# Reshaping a nanobody against a Serratia RHS repeat protein

The target was an RHS repeat-associated core domain-containing protein from Serratia, possibly a single domain of it: MGCYLTPDPIGLAGGENPYAYVKNPLAWIDPLGLVPCPFKFSNNFETKLKKHAQDIYETSRKLGVPVAKGDKEGMKNFILSIVNDGSNLANPKFPWNTIESTSAYVKGKAVVLVNNSTNEILTFLHKDRISSFLQEAIK

The starting binder was a nanobody (VHH), numbered here sequentially along its chain: QVQLQESGGGLVQAGGSLRLSCAASGSIADVNYAGWYRQAPGKQREFVAISVGRSTLYAGSVKGRFTISRDNAKNTVYLQMNSLEPEDTAVYYCNVEYDEEEYWGQGTQVTVSA

Predicted complex (target, then binder):
Amino acid sequence: MGCYLTPDPIGLAGGENPYAYVKNPLAWIDPLGLVPCPFKFSNNFETKLKKHAQDIYETSRKLGVPVAKGDKEGMKNFILSIVNDGSNLANPKFPWNTIESTSAYVKGKAVVLVNNSTNEILTFLHKDRISSFLQEAIK
Amino acid sequence: QVQLQESGGGLVQAGGSLRLSCAASGSIADVNYAGWYRQAPGKQREFVAISVGRSTLYAGSVKGRFTISRDNAKNTVYLQMNSLEPEDTAVYYCNVEYDEEEYWGQGTQVTVSA
């Protein structure tokens, strides 16, 4: 792949991860002249959008960037705006479900989980309605 | 929906062992995680142990003494508690996350006498 995957794309953290203190690691890091891999939605992500539509409307409205009802492209763009801003990265690596390396992005009450191995967006969650494990992971 | 039922609690003397079980009404092979929390009287519920993917995580106060495990064939999550101390006295709750929703059991009392 001609891009690098976040949050530890090339093992530059040898014995230590140099990106642990960078609020926007995608914007601050270009160790090999590579660009970060684009985030993508799985083929069936529309089901997740429908399941979480009310959470998307609520969280986007509270952030002052409301997504119109039924606007699937707007919902995707809202999610992308969160993950493309590395300052929203709350946890660069934790296990979730069967995925060994998941990252969590948080803006306001919006929580977006990403598979670091593929840069696929896994789900959208409302911060006040996530499990106890996820609450701990995004502290 | 997943229903959880804990068992195996009881009264034990300090230094003793107990094995807690958490039977699930459905397959636990598909859960996002399975875990144990505990709540002592007058205190907030606190994390004890979590099994997520191939990883296990423990609270510092129980690490090395407690072991979480699963038996997917029996749809059961276990907590082996060794070298119990009076400070381990609490109601122990099993929980799982399934289909992005968290489910809790009713709890089982563990009492460790000095």

The binder's CDR1 and CDR2 faced a target loop running from Pro95 to Glu100, along with Ser131 and the helical Phe133. CDR3 reached the target's Ser131 and Ser132, helix residues Lys48, Lys51 and His52, and strand residues Thr123 and Leu125. All structures and effects on binding came from computation, not measurement.

## Step 1: p.Val52Leu and p.Leu57Ser

In CDR2, Val52 packed against the target's Pro95, Trp96 and Phe133, while Leu57 grazed Phe133. The variant came out behind the starting design in the prediction. It could not be placed reliably, perhaps because leucine fitted valine's hydrophobic niche poorly.

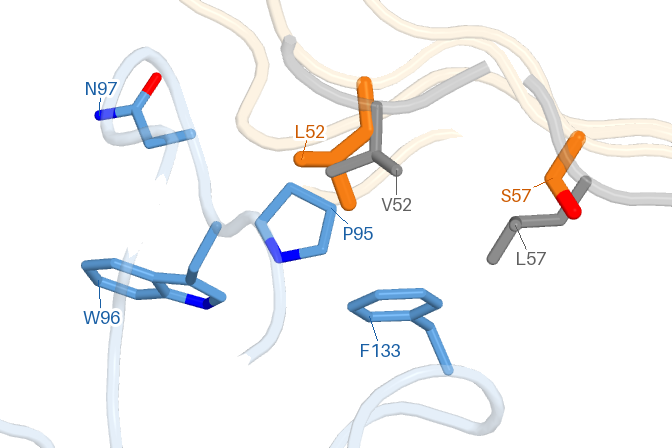
Changes p.Val52Leu and p.Leu57Ser (old side chains gray, new ones orange) beside target Pro95, Trp96, Asn97 and Phe133 (blue). These views use one predicted model apiece and draw its polar contacts as dashes; the text follows the consensus of the predictions, so the two can differ.

## Step 2: p.Val52Ser and p.Asp99Glu

Val52 again gave up its hydrophobic niche, and CDR3's Asp99, which made a salt bridge and a backbone hydrogen bond with target Lys51, was lengthened. Predicted binding was far weaker. No dependable pose emerged. Serine offers aromatic rings little nonpolar surface, though the longer acid may also have contributed.

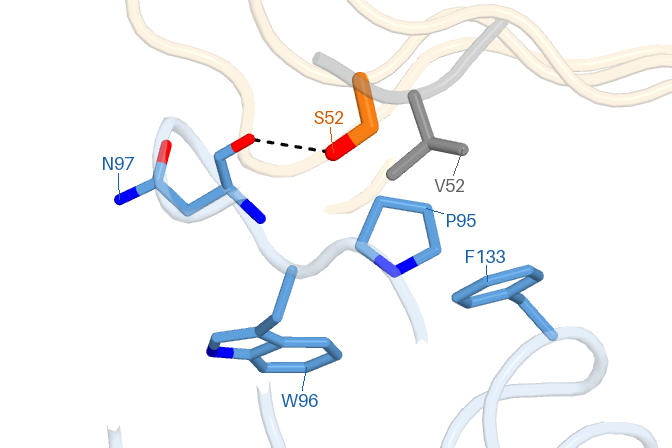
Change p.Val52Ser near target Pro95, Trp96, Asn97 and Phe133.

## Step 3: p.Gly53Ser and p.Ser55Arg

CDR2's Gly53 shared a backbone hydrogen bond with target Asn97, and Ser55 brushed target Pro95. The pair was predicted to stabilize the complex and gave the new lead. Ser53 kept that bond, packed on target Thr98 and hydrogen-bonded to target Glu100, against which Arg55 also rested. A hydroxyl and a positive charge both plausibly suited this acidic spot.

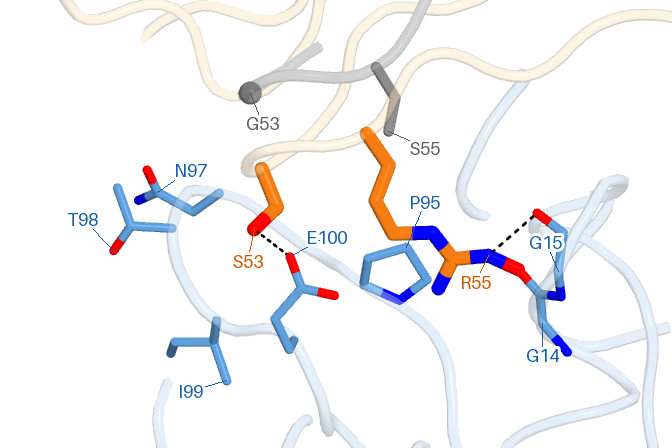
Changes p.Gly53Ser and p.Ser55Arg beside target Pro95, Asn97, Thr98 and Glu100.

## Step 4: p.Tyr33Asp and p.Tyr58Leu

CDR1's Tyr33 hydrogen-bonded to target Ser131 and packed on it and Phe133, whereas CDR2's Tyr58 only skimmed target Glu16. This variant fell far behind the current lead in the prediction. Its placement was uncertain, but a short, charged aspartate was probably a poor neighbor for Phe133.

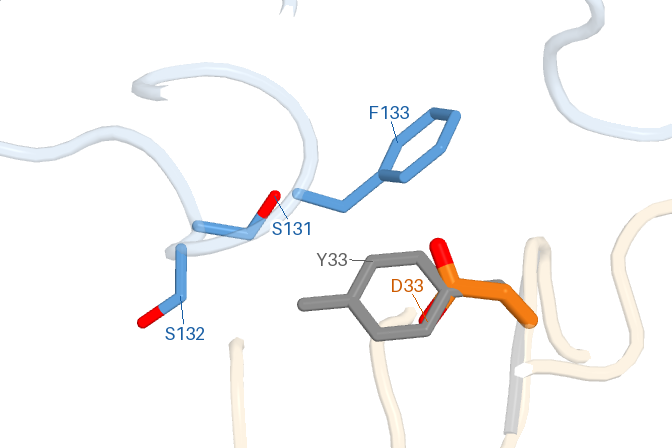
Change p.Tyr33Asp overlaid on the earlier pose, with target Ser131, Ser132 and Phe133.

## Step 5: p.Val52Trp and p.Arg55Tyr

Aromatic residues replaced Val52, which lay against target Pro95, Trp96 and Phe133, and Arg55, which lay against target Glu100. The design was predicted to bind much worse. With no trustworthy pose, crowding by tryptophan and loss of arginine's charge were both possible causes.

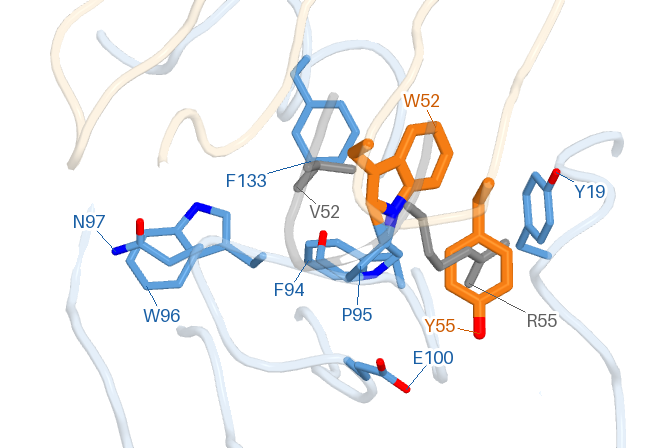
Changes p.Val52Trp and p.Arg55Tyr among target Pro95, Trp96, Glu100 and Phe133.

## Step 6: p.Asp99Gly and p.Glu100Gly

Both CDR3 acids formed salt bridges with target Lys51. The binder's Glu100 also bridged to Lys48, hydrogen-bonded to His52 and Thr123, and packed on Thr123 and Leu125. The glycines were predicted to destabilize the complex severely. No clear pose remained, probably because the loop had lost its grip on this basic patch and become more flexible.

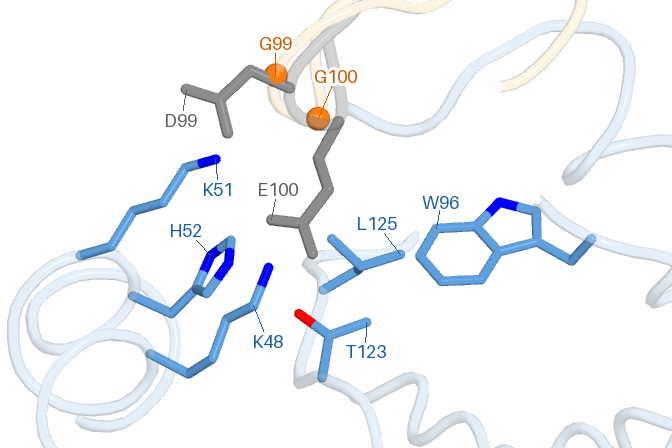
Changes p.Asp99Gly and p.Glu100Gly overlaid on the earlier pose, with target Lys48, Lys51, His52, Thr123 and Leu125.

## Step 7: p.Tyr33Met

This change removed the ring and hydroxyl with which Tyr33 met target Ser131 and Phe133. Predicted binding was stronger, and the variant became the lead. Met33 packed on Phe133 alone, while framework Tyr37 lost its packing on target Ser132. The hydrogen bond was evidently dispensable, and a flexible nonpolar chain may have fitted Phe133 more comfortably.

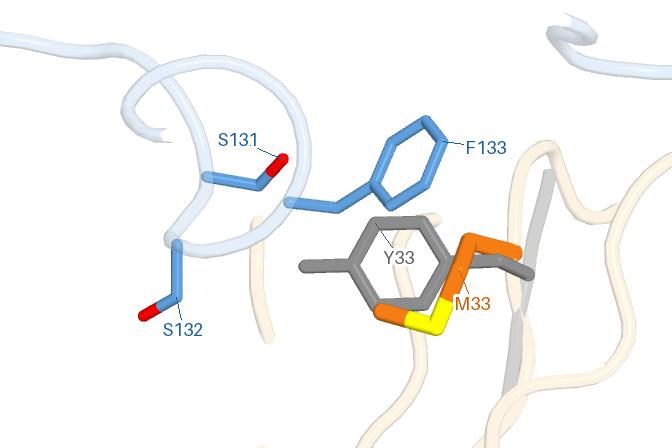
Change p.Tyr33Met beside target Ser131, Ser132 and Phe133.

## Step 8: p.Ile50Val and p.Arg54Lys

In the current lead's CDR2, Ile50 only grazed target Phe133, while Arg54 packed on target Glu100 and made a backbone hydrogen bond to it. The variant came out ahead in the prediction, so both changes were kept. Val50 packed on Phe133 and Tyr37 regained target Ser132, although Lys54 hardly reached Glu100 and Ser53 lost a hydrogen bond to target Thr98. The smaller valine may have let the surfaces settle closer.

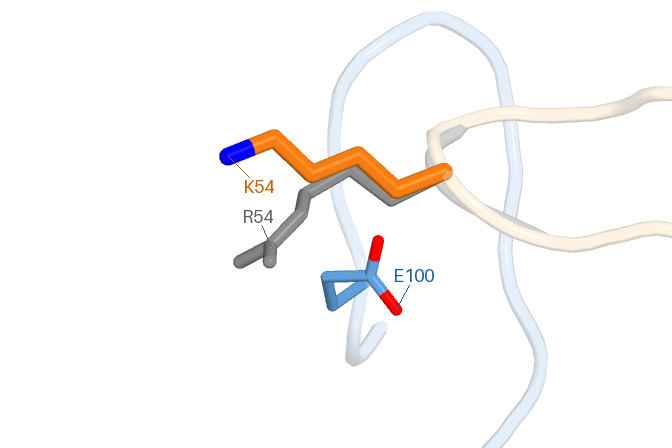
Change p.Arg54Lys next to target Glu100.

## Step 9: p.Asn32His, p.Val50Pro and p.Arg55Ser

CDR1's Asn32 packed on target Trp96 and Asn97 and hydrogen-bonded to Asn97, including backbone to backbone. Val50 met target Phe133, and Arg55 touched target Pro95 and formed a salt bridge with target Glu100. Together, the changes left predicted binding much weaker.

The pose shifted: His32 lay on target Thr98, Pro50 scarcely met Phe133, and Ser55 had no lasting partner. Framework Phe47 gained target Glu136, but Val52 lost Trp96 and Phe133, and Ser53 lost its backbone bond to Asn97. Proline may have distorted the strand, though any of the three changes could have contributed.

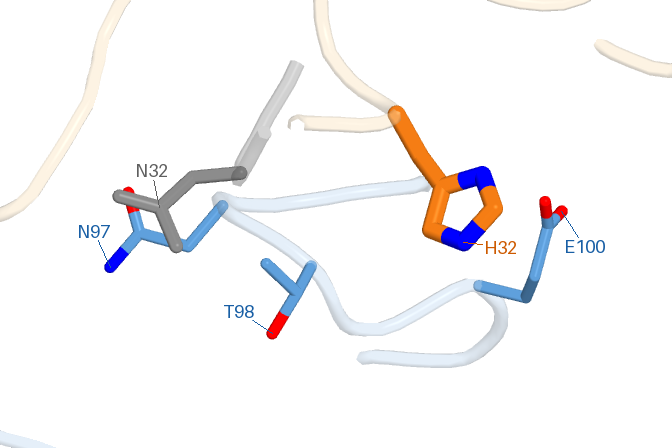
Change p.Asn32His, with the two binders overlaid, near target Asn97, Thr98 and Glu100.

## Step 10: p.Lys54Arg, p.Leu57Arg and p.Glu97Asp

Lys54 and Leu57 lightly touched target Glu100 and Phe133, respectively. CDR3's Glu97 hydrogen-bonded to target Trp96 and Ser131 and packed on the latter. The trio was predicted to bind better and was carried forward.

Both arginines stayed peripheral, while Asp97 packed on Trp96 and Ser131 and kept the Ser131 bond. The binder's Asp30 gained a backbone hydrogen bond to target Asn97, and Ser53 recovered its bond to Thr98. Packing was lost between Asn32 and Asn97, and between binder Glu100 and Trp96. The shorter acid may have seated the loops better, but it was not tested alone.

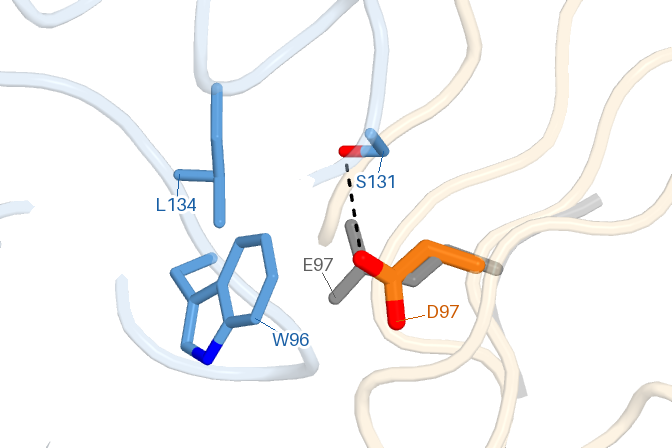
Change p.Glu97Asp beside target Trp96, Ser131 and Leu134.

## Step 11: p.Ser53Gly and p.Glu102Asp

Ser53 hydrogen-bonded to target Asn97, Thr98 and Glu100 and packed on Thr98. CDR3's Glu102 packed on target Ser131 and hydrogen-bonded to Ser132, including its backbone. The prediction put this variant far behind the current lead. Gly53 retained only the Asn97 backbone bond, Asp102 only the Ser131 packing, and Tyr37 lost Ser132. Both replacements seemed too short to reach their polar partners.

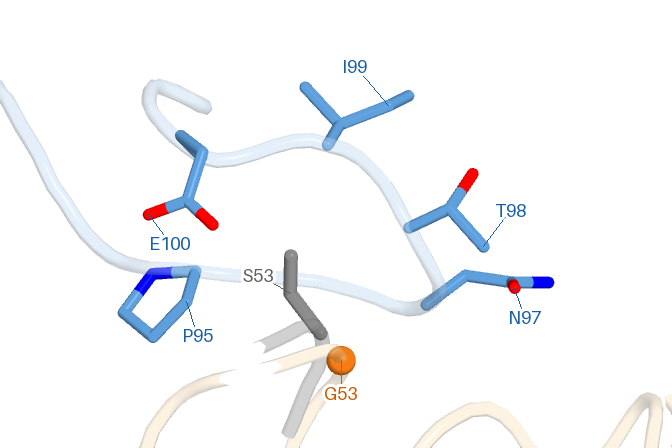
Change p.Ser53Gly beside target Asn97, Thr98 and Glu100.

## Step 12: p.Asn32Gln

Asn32, packed on target Trp96 and hydrogen-bonded to target Asn97, gained a methylene group. That alone was predicted to destabilize the complex greatly. Gln32 merely packed on Asn97, Asp30 lost its bond to that residue, and binder Asp97 lost its packing on Trp96 and Ser131. The amide apparently needed asparagine's exact reach.

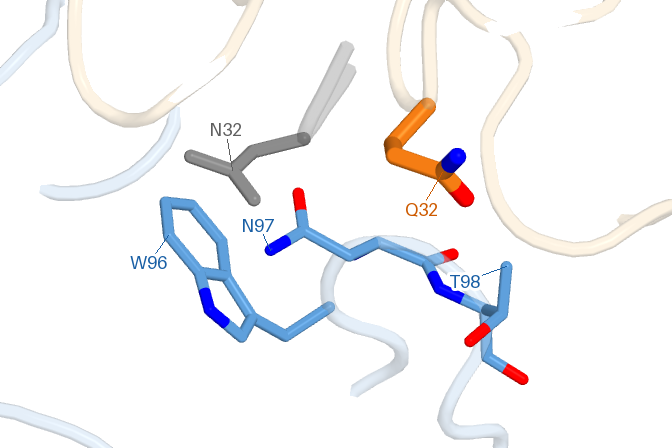
Change p.Asn32Gln near target Trp96, Asn97 and Thr98.

## Step 13: p.Asp99Glu and p.Glu100Arg

Asp99 paired with target Lys51, and the binder's Glu100 with both Lys48 and Lys51. Predicted binding became far weaker. No pose could be assigned with confidence; the lysines probably repelled arginine, and the effect of Glu99 could not be separated out.

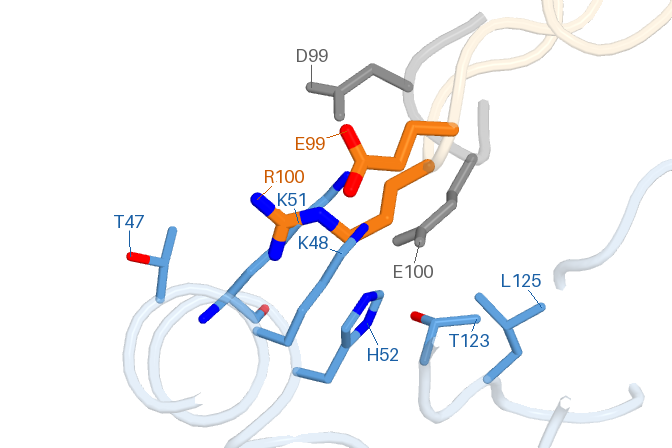
Changes p.Asp99Glu and p.Glu100Arg overlaid on the earlier pose, with target Lys48, Lys51 and His52.

## Step 14: p.Arg55Ser and p.Glu100Leu

Arg55 formed a salt bridge with the target's Glu100, while the binder's own Glu100 engaged the patch around Lys48 and Lys51. The variant was predicted to bind far worse. It docked differently, with Leu100 against target Arg61 and Ser55 lacking a stable contact. Removing charge pairs from two separate places likely unseated it.

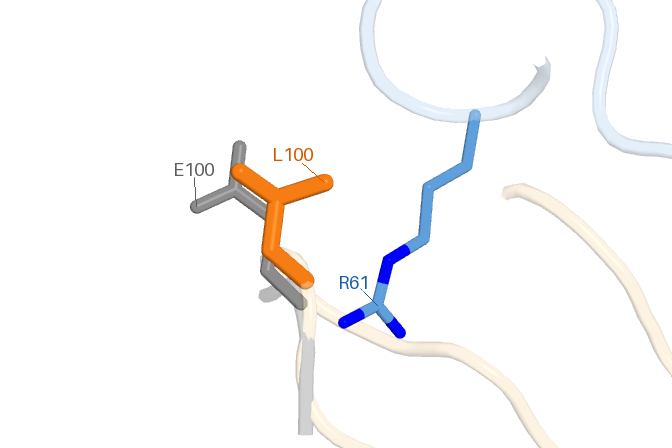
Change p.Glu100Leu, with the two binders overlaid, beside target Arg61.

## Step 15: p.Arg57Asn and p.Glu100Val

Arg57 only brushed target Phe133, whereas the binder's Glu100 held target Lys48, Lys51, His52, Thr123 and Leu125. This design came out far behind in the prediction. Its pose was unresolved, and valine, unable to form salt bridges or side-chain hydrogen bonds, was the likelier cause.

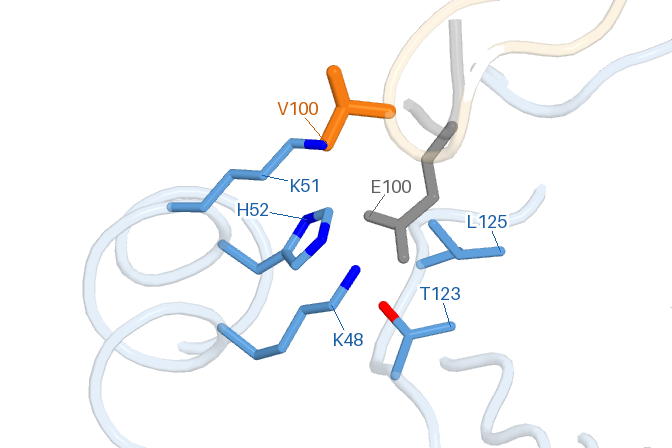
Change p.Glu100Val overlaid on the earlier pose, with target Lys48, Lys51, His52, Thr123 and Leu125.

## Step 16: p.Asp30Asn, p.Ser53Thr and p.Asp99Ser

CDR1's Asp30 made a backbone hydrogen bond to target Asn97, Ser53 engaged target Asn97, Thr98 and Glu100, and Asp99 paired with target Lys51. The changes were predicted to destabilize the complex markedly. Asn30 just grazed Asn97, Thr53 kept serine's contacts except the Thr98 hydrogen bond, and Ser99 kept the backbone bond without the salt bridge. These losses may have added up.

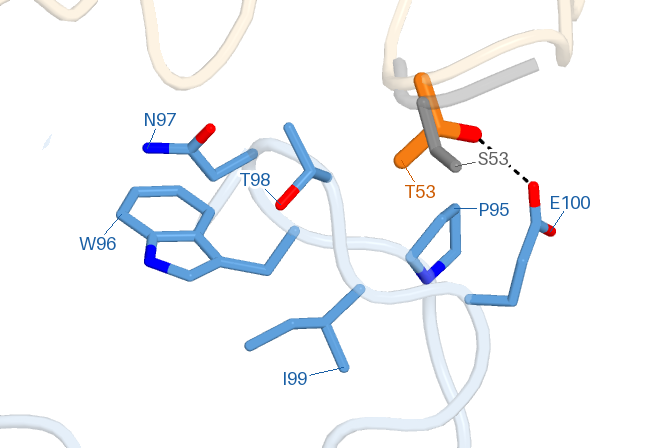
Change p.Ser53Thr beside target Asn97, Thr98 and Glu100.

## The resulting design and the target's preferences

The best design overall was the lead from step 10: QVQLQESGGGLVQAGGSLRLSCAASGSIADVNMAGWYRQAPGKQREFVAVSVSRRTRYAGSVKGRFTISRDNAKNTVYLQMNSLEPEDTAVYYCNVDYDEEEYWGQGTQVTVSA

It carried p.Tyr33Met, p.Ile50Val, p.Gly53Ser, p.Ser55Arg, p.Leu57Arg and p.Glu97Asp, with position 54 back to arginine. It was predicted to bind far better than the starting nanobody, through a confidently modelled interface.

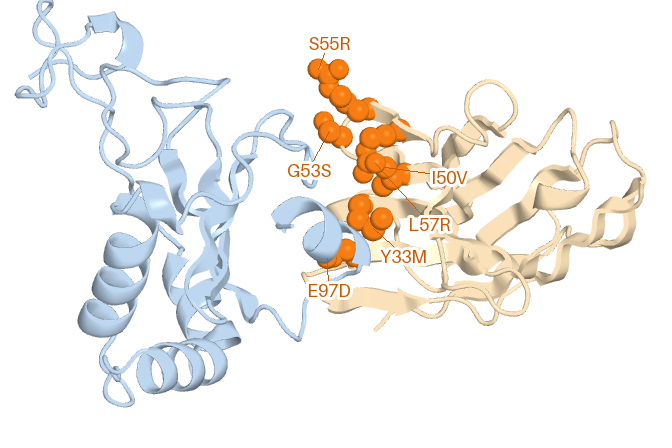
The whole final complex, with the target pale blue, the binder pale orange and side chains that differ from the start as orange spheres.

The predictions favored modestly sized nonpolar side chains around target Phe133: Met33, Val50 and Val52, the last also covering Pro95 and Trp96. Along the target's Asn97 to Glu100 stretch, they favored short polar residues, Asn32 and Ser53, supported by Asp30 and the positive Arg55. In CDR3 they favored acids: Asp99 and Glu100 for the lysine patch, Asp97 for Trp96 and Ser131, and the longer Glu102 for Ser132, where framework Tyr37 also packed.

They argued against removing or reversing the charge at binder position 100, replacing Val52, placing an acid at 33 and lengthening Asn32. Only the last of these was tested in isolation, so the others remained inferences from combined changes.